The target was a transposase IS110-like N-terminal domain-containing protein from Ktedonobacterales.

Target sequence: MLLSESVYLGIDIGKNKHVAGFLSKTLLERHGRFEACATLLFENSREGFRRLVERLREMAPLEHYFILLERTGHYHRPLMQYLQDLDLPV

Starting minibinder sequence: MSEAERQRRLRHYRFRYRVLAQFRPRALRFLARNGWDHPAGRARLAETEDLMVGTLAIIRELEAM

Folding the sequences together gives this model.
Amino acid sequence: MLLSESVYLGIDIGKNKHVAGFLSKTLLERHGRFEACATLLFENSREGFRRLVERLREMAPLEHYFILLERTGHYHRPLMQYLQDLDLPV
Amino acid sequence: MSEAERQRRLRHYRFRYRVLAQFRPRALRFLARNGWDHPAGRARLAETEDLMVGTLAIIRELEAM
């Protein structure tokens, strides 16, 4: 499914893994199936970040995302740098 | 639905509500800097608020079950 609308991405930062939560108008309208397609657990590693960005591109064009990393300490920095290197505002 | 599933869904929707609540001030600051009637800023604020209303409605439904 490729969304043509804004997608709000919140990322719950962990030491070894992060959890991405996707939200948009379409995803909210389908809330009964929201868990199956709108949450992603990924590793705090370059491979995990690649999985995240692959999922982002599958769901919507990258320029449609508004991204927020919650609970910032030092564990978020590798992900933040990775996303910034792709010109994704964080 | 099971209680475990209900609590899992509540956790996920509450997280999304908190995230939206952090995007709303960003939209407000954009409007303050670029003009209160800026079309893109108004659209972003309205979208964020609409999503918050919808997300909260789902949370309330789950809490009432």
């Amino acid at each position: 499914m490729l969304l043509s609308e804004s997608v709000y991405l919140g990322i719950d930062i962990g030491k070894n893994k992060h959890v991405a939560g996707f939200l948009s108008k379409t995803l909210l309208e389908r809330h009964g199936r929201f868990e199956a397609c709108a949450t992603l657990l990924f590793e705090n590693s370059r491979e995990g970040f690649r999985r995240l960005v692959e999922r982002l591109r599958e769901m919507a064009p990258l320029e449609h995302y508004f991204i927020l990393l919650e609970r910032t300490g030092h564990y978020h920095r590798p992900l933040m740098q990775y996303l910034q290197d792709l010109d994704l505002p964080v | 639905m099971s209680e475990a599933e209900r609590q899992r869904r509540l956790r996920h929707y509450r997280f999304r509500y908190r995230v939206l609540a952090q995007f709303r001030p960003r939209a407000l600051r954009f409007l303050a800097r670029n003009g209160w009637d800026h079309p893109a800023g108004r659209a972003r604020l309205a979208e964020t608020e609409d999503l918050m209303v919808g997300t909260l409605a789902i949370i309330r439904e789950l809490e009432a079950m």

All structures were computed, and every effect on binding was estimated from those models rather than measured.

The first variant combined the binder substitutions p.Arg16Val, p.Phe23Met and p.Gly54Leu. In the binder's first helix, Arg16 had hydrogen-bonded to target Thr39 and the backbone of Phe22 and Ala38, while Phe23 lay against target Tyr8, Phe66, Ile67 and Leu68. Gly54, in the second helix, had grazed target Leu28. Computed binding fell sharply, and the binder could not be placed reliably. A short valine probably could not fill the arginine's space, though any of the changes may have contributed.

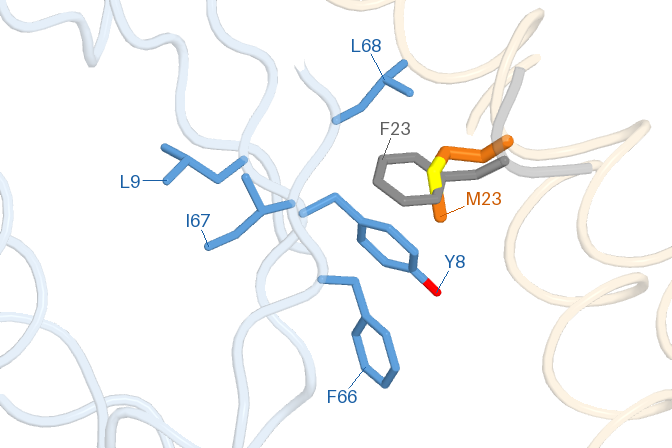
Position 23 with p.Phe23Met near target Tyr8, Phe66 and Leu68, with the old side chain gray, the new one orange and target residues blue. These views use one predicted model apiece and draw its polar contacts as dashes; some don't hold up in repeat predictions, and the text doesn't count them.

The substitutions p.Glu47Tyr and p.Leu51Tyr changed second-helix residues that had both touched target Tyr8, the glutamate also through a hydrogen bond. Predicted affinity was far lower than for the starting design. No dependable complex emerged, perhaps because two added rings crowded the target tyrosine.

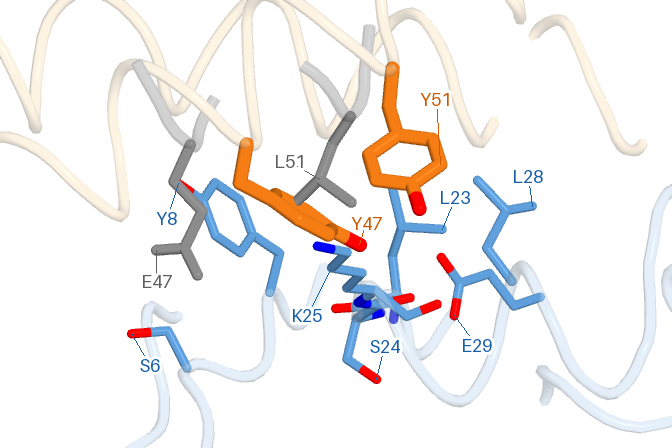
The substitutions p.Glu47Tyr and p.Leu51Tyr beside target Tyr8, Leu23 and Lys25.

Next came p.His12Phe and p.Glu47Asn. Binder His12 had rested against target Thr39, and binder Glu47 had hydrogen-bonded to target Tyr8. This variant outperformed the start in silico and became the working design. The new phenylalanine met target Glu35 and Ala38, the asparagine kept the bond to Tyr8, and binder Thr48 formed another to the same tyrosine. Better nonpolar packing or a better polar fit could explain the gain, but neither substitution was tested alone.

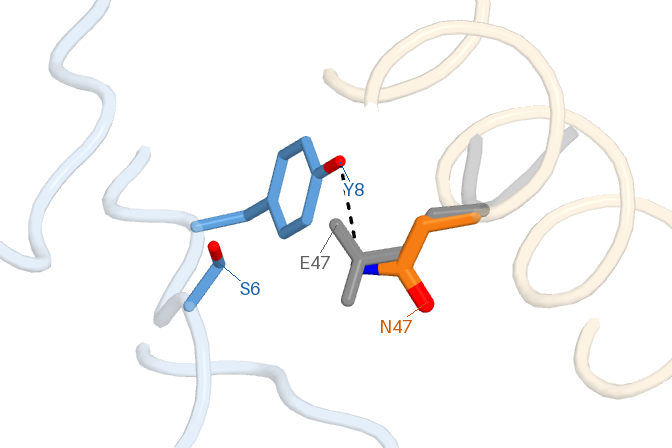
The substitution p.Glu47Asn with target Ser6 and Tyr8.

On that background, p.Arg18Asp, p.Leu20Gln and p.Gln22Met were introduced together. Binder Arg18 had formed a salt bridge, and Gln22 a hydrogen bond, with target Glu70, while binder Leu20 had contacted target Tyr8 and Leu23. Computed binding dropped steeply, leaving no trustworthy arrangement of the chains. Aspartate plausibly repelled Glu70, and the other changes may have mismatched polar and nonpolar surfaces.

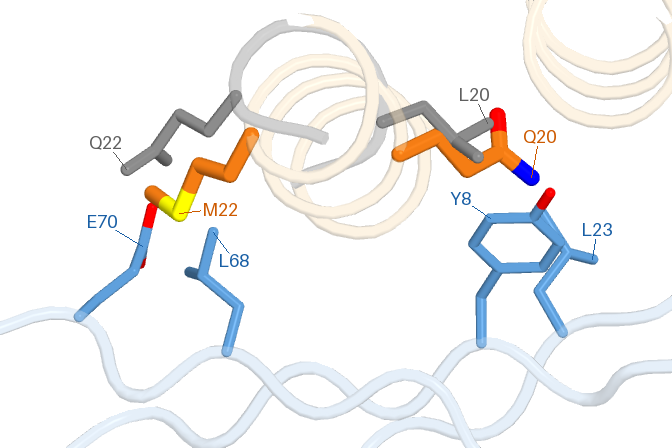
The substitutions p.Gln22Met and p.Leu20Gln, overlaid on the earlier design's pose, near target Tyr8, Leu23, Leu68 and Glu70.

Another variant carried p.Arg9Ala, p.Tyr13Phe and p.Thr55Ser. Binder Arg9 and Tyr13 had held target Glu35 by a salt bridge and a hydrogen bond, respectively, and binder Thr55 had brushed target Leu23 and Leu28. It underperformed the working design by a wide margin in silico. Its placement was uncertain, but removing the charge and hydroxyl that had paired with Glu35 was a likely cause.

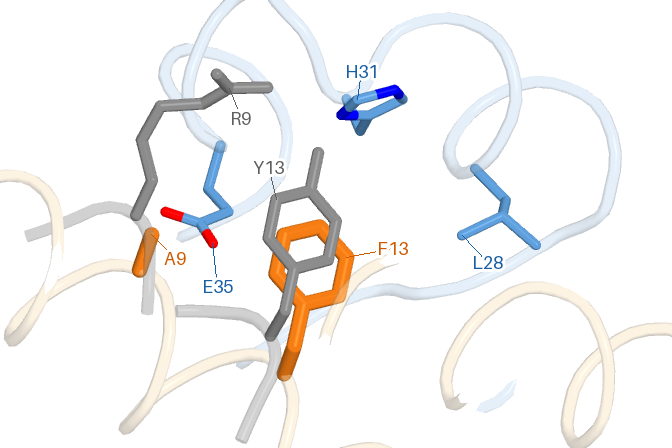
The substitutions p.Tyr13Phe and p.Arg9Ala near target Leu28, His31 and Glu35.

The substitutions p.Phe15Met, p.Arg44Met and p.Thr55Lys spanned both helices. Binder Phe15 had covered target Gly10, Ile11, Asp12 and Glu70, binder Arg44 had leaned on target Phe66, and the threonine had made only glancing contact. Predicted affinity was much lower, with no reliable binding mode. Glycine leaves a strand's backbone exposed, and a flat ring may have covered that surface better than flexible methionine.

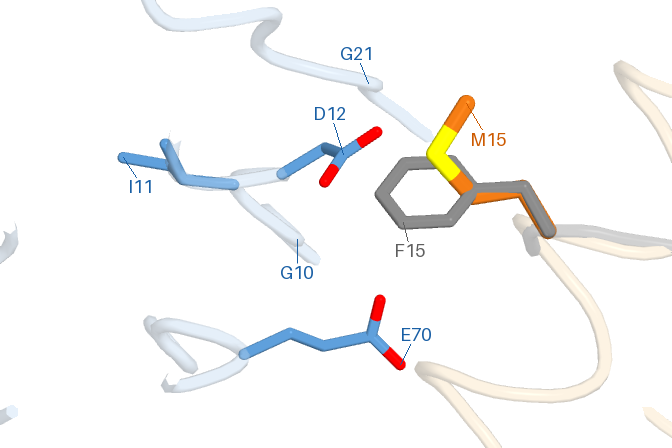
The substitution p.Phe15Met, superimposed on the earlier design's pose, by target Gly10, Ile11, Asp12 and Glu70.

With p.Arg9Val, p.Phe15Leu and p.Arg26Trp, the residues replaced were a salt-bridge partner of target Glu35, the ring over target Gly10, and an arginine bonded to the backbone of target Ile67. Computed binding went far down, and the model gave no credible contacts. Lost polar pairings may have added to the cost of exchanging a flat ring for a branched chain.

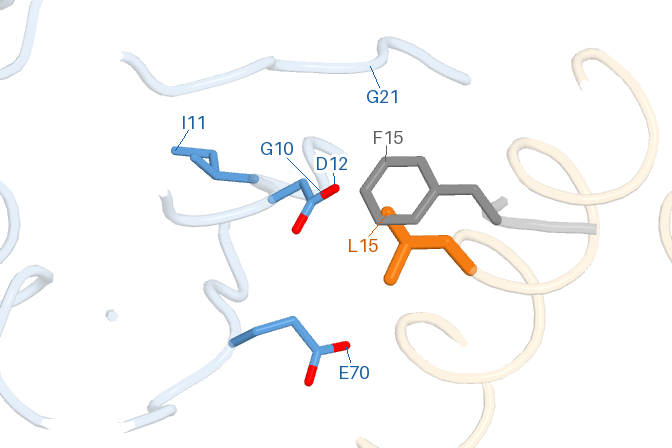
The substitution p.Phe15Leu with target Gly10, Ile11, Asp12 and Glu70.

The following variant brought together p.Phe23Leu, p.Thr48Ile and p.Asp50Glu. Binder Phe23 had spanned target Tyr8 and Phe66 through Leu68, binder Thr48 had hydrogen-bonded to that tyrosine, and binder Asp50 had lacked a steady partner. Predicted affinity was higher, and all three substitutions entered the working design. The leucine retained contact with target Tyr8 and Leu68, the isoleucine settled against Tyr8, and the glutamate formed a salt bridge with target Lys25. Binder Arg8 also paired with target Glu35. Glutamate's longer reach and the nonpolar contact with Tyr8 may both have helped.

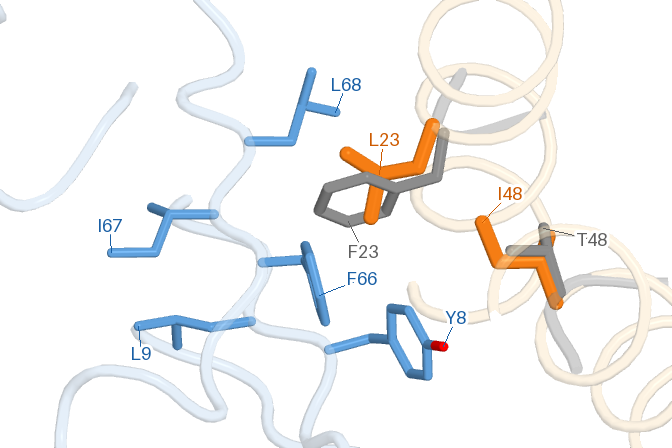
The substitutions p.Phe23Leu and p.Thr48Ile around target Tyr8, Phe66 and Leu68.

The pair p.Phe12Asn and p.Arg18Ala replaced a ring that had touched target Phe34, Glu35 and Ala38 and the arginine that had bridged to target Glu70. In silico, the variant greatly underperformed the new working design. Neither new residue held a steady contact, and binder Arg26 lost its bond to the backbone of target Ile67. Both side chains were probably too small to engage their former partners.

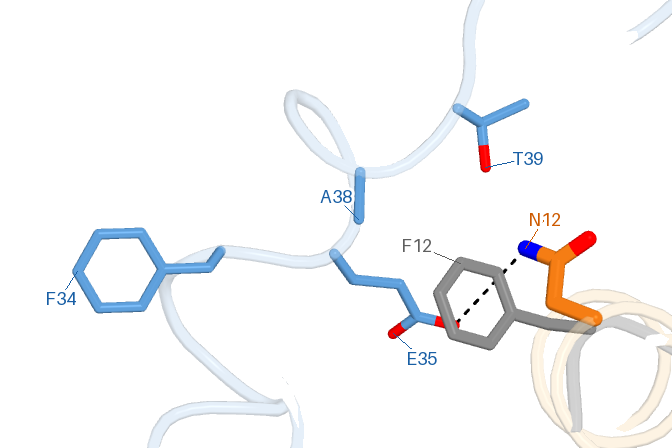
The substitution p.Phe12Asn beside target Phe34, Glu35, Ala38 and Thr39.

Then p.Val19Thr was combined with p.Ile48Trp. The valine had sat against target Gly10 and Leu68, and the isoleucine against target Tyr8. A large fall in computed binding followed, and the complex was poorly defined. Threonine resembles valine in shape but may have buried an unpaired hydroxyl, while tryptophan may have been too bulky.

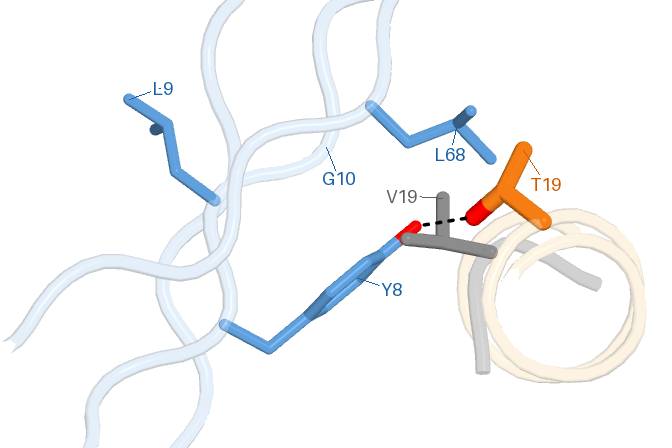
The substitution p.Val19Thr near target Tyr8, Gly10 and Leu68.

A further variant contained p.Arg16Ile, p.Arg18His and p.Ile58Trp. Besides making its hydrogen bonds, binder Arg16 had lain along target Gly21 and Leu23. Binder Arg18 had paired with target Glu70, and binder Ile58 had touched target Leu28. Predicted affinity was lower. The new isoleucine reached only target Leu23, the histidine hydrogen-bonded to Glu70, and the tryptophan scarcely met Leu28. The salt bridges to target Glu35 also disappeared, so weaker charge pairing probably contributed.

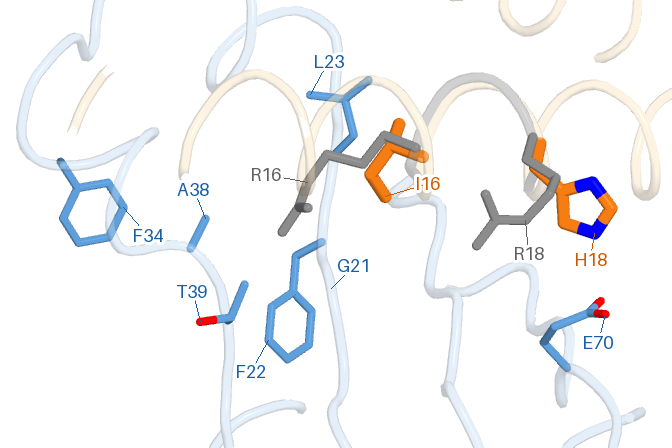
The substitutions p.Arg16Ile and p.Arg18His with target Gly21, Leu23, Thr39 and Glu70.

The substitutions p.Leu23Lys and p.Arg26Ala altered the binder leucine that had contacted target Tyr8 and Leu68 and the arginine bonded to the backbone of target Ile67. Computed binding went down heavily, with no convincing placement. A charge on a hydrophobic patch and the loss of a hydrogen-bond donor were both plausible causes.

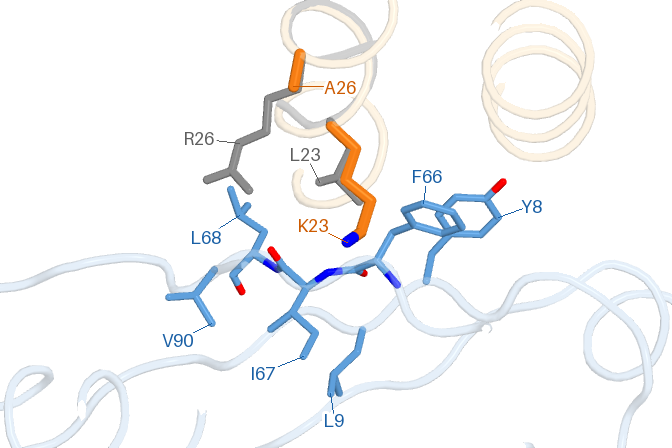
The substitutions p.Leu23Lys and p.Arg26Ala, laid over the earlier design's pose, near target Tyr8, Ile67 and Leu68.

In the variant with p.Arg16Met, p.Leu23Phe and p.Leu56Gln, the changes fell on the arginine bonded to target Phe22, Ala38 and Thr39, the leucine against target Tyr8 and Leu68, and a leucine without steady target contact. Predicted affinity was essentially unchanged, and the working design was retained. Methionine lost the hydrogen bonds but still lay along target Gly21 and Leu23, while phenylalanine regained target Phe66 and Ile67. Binder Arg8 and Tyr13 let go of target Glu35. Added packing may have offset the polar losses, suggesting that the hydrogen bonds from position 16 were not indispensable.

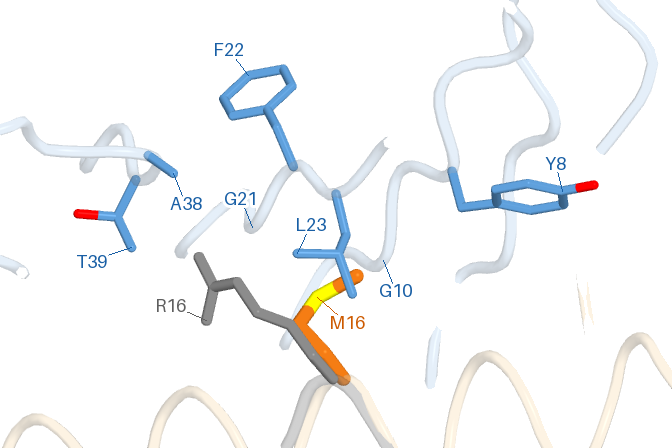
The substitution p.Arg16Met among target Gly21, Phe22, Leu23, Ala38 and Thr39.

Three binder arginines were exchanged in p.Arg16Leu, p.Arg18Glu and p.Arg44Glu. They had engaged, respectively, the target strand around Phe22, target Glu70 and target Phe66. The variant underperformed severely in silico. Leucine kept contact with target Gly21 and Leu23, and binder Glu44 hydrogen-bonded to target Ser6 and Tyr8, but binder Glu18 found no steady partner and the salt bridges to target Glu35 were lost. Charge reversal opposite Glu70 probably helped outweigh the new bonds.

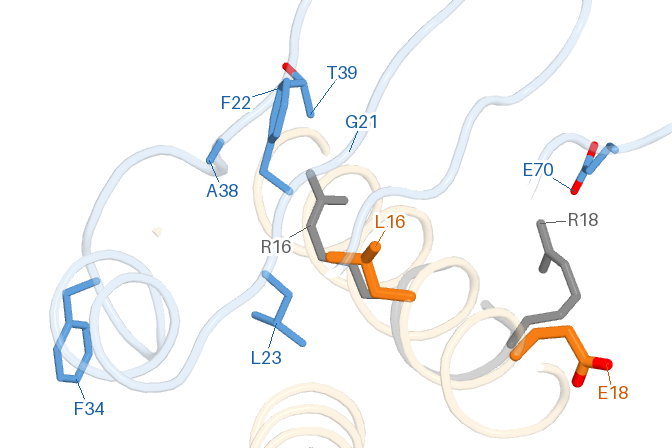
The substitutions p.Arg16Leu and p.Arg18Glu near target Gly21, Leu23, Thr39 and Glu70.

The pair p.Arg9Thr and p.Gly54Pro replaced a salt-bridge partner of target Glu35 and a glycine at the edge of target Leu28. Predicted affinity came out far lower. Threonine bonded to the backbone of target Phe34 and proline met Leu28, but binder Arg8 and Phe12 lost their hold on Glu35. The lost charge pairing likely mattered, and proline may also have strained the second helix.

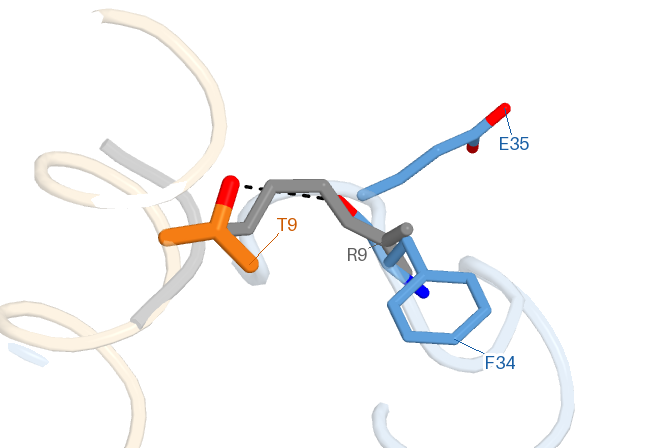
The substitution p.Arg9Thr beside target Phe34 and Glu35.

The substitutions p.Phe15Ser and p.Thr55Trp changed the ring covering target Gly10 through Asp12 and the threonine that had skimmed target Leu23 and Leu28. Computed binding declined greatly. Serine made no lasting contact, whereas tryptophan rested on both leucines. The added packing apparently could not compensate for uncovering the strand.

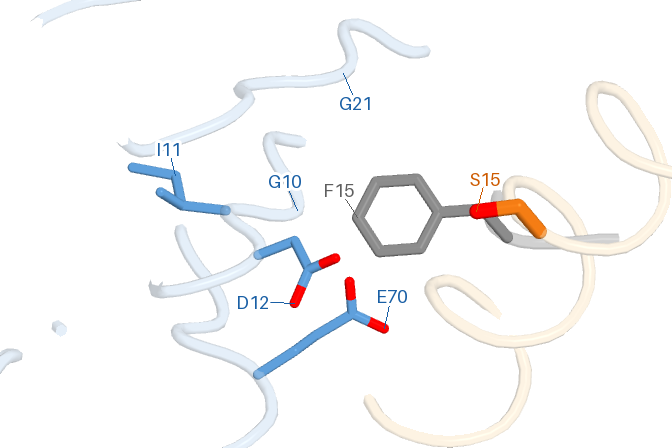
The substitution p.Phe15Ser with target Gly10, Ile11, Asp12 and Glu70.

The best design overall carried p.His12Phe, p.Phe23Leu, p.Glu47Asn, p.Thr48Ile and p.Asp50Glu. Its predicted affinity was far higher than that of the start, and its interface was modelled with confidence.

Final sequence: MSEAERQRRLRFYRFRYRVLAQLRPRALRFLARNGWDHPAGRARLANIEELMVGTLAIIRELEAM

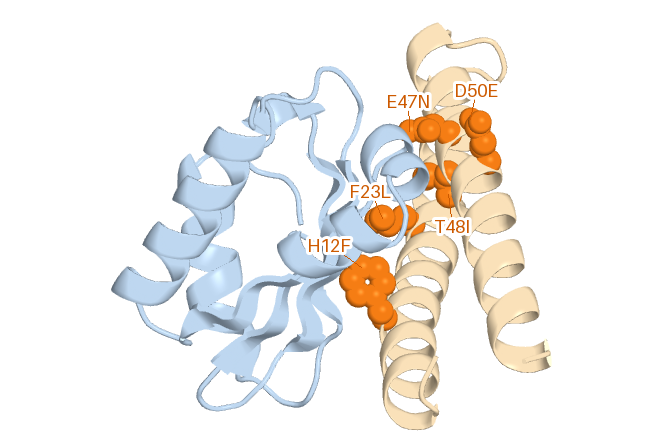
The whole final complex, with the target pale blue, the binder pale orange and the side chains that differ from the start as orange spheres.

Taken together, the predictions favored a binder that covered the target's strands with nonpolar side chains, although substitutions always came in groups and individual preferences remained inferences. The first helix supplied an aromatic Phe15 over target Gly10 through Asp12, a compact Val19 against target Gly10 and Leu68, and Leu20 against target Tyr8 and Leu23. Binder position 23 accepted leucine or phenylalanine, and position 12 suited phenylalanine against target Phe34, Glu35 and Ala38. Binder position 16 fared best with a long, unbranched side chain, either arginine or methionine. From the second helix, Asn47, Ile48 and Leu51 surrounded target Tyr8.

Around this core, the predictions favored complementary polar groups: binder Arg8, Arg9 and Tyr13 for target Glu35, binder Arg18 and Gln22 for target Glu70, binder Glu50 for target Lys25, and binder Arg26 for the backbone of target Ile67. They disfavored variants that put an acid opposite Glu70, removed binder Arg9 or Arg18, or gave up the rings at binder positions 12 or 15. Polar residues in the nonpolar core, large aromatics at binder positions 47, 48 and 51, and proline within the second helix also accompanied much lower computed binding.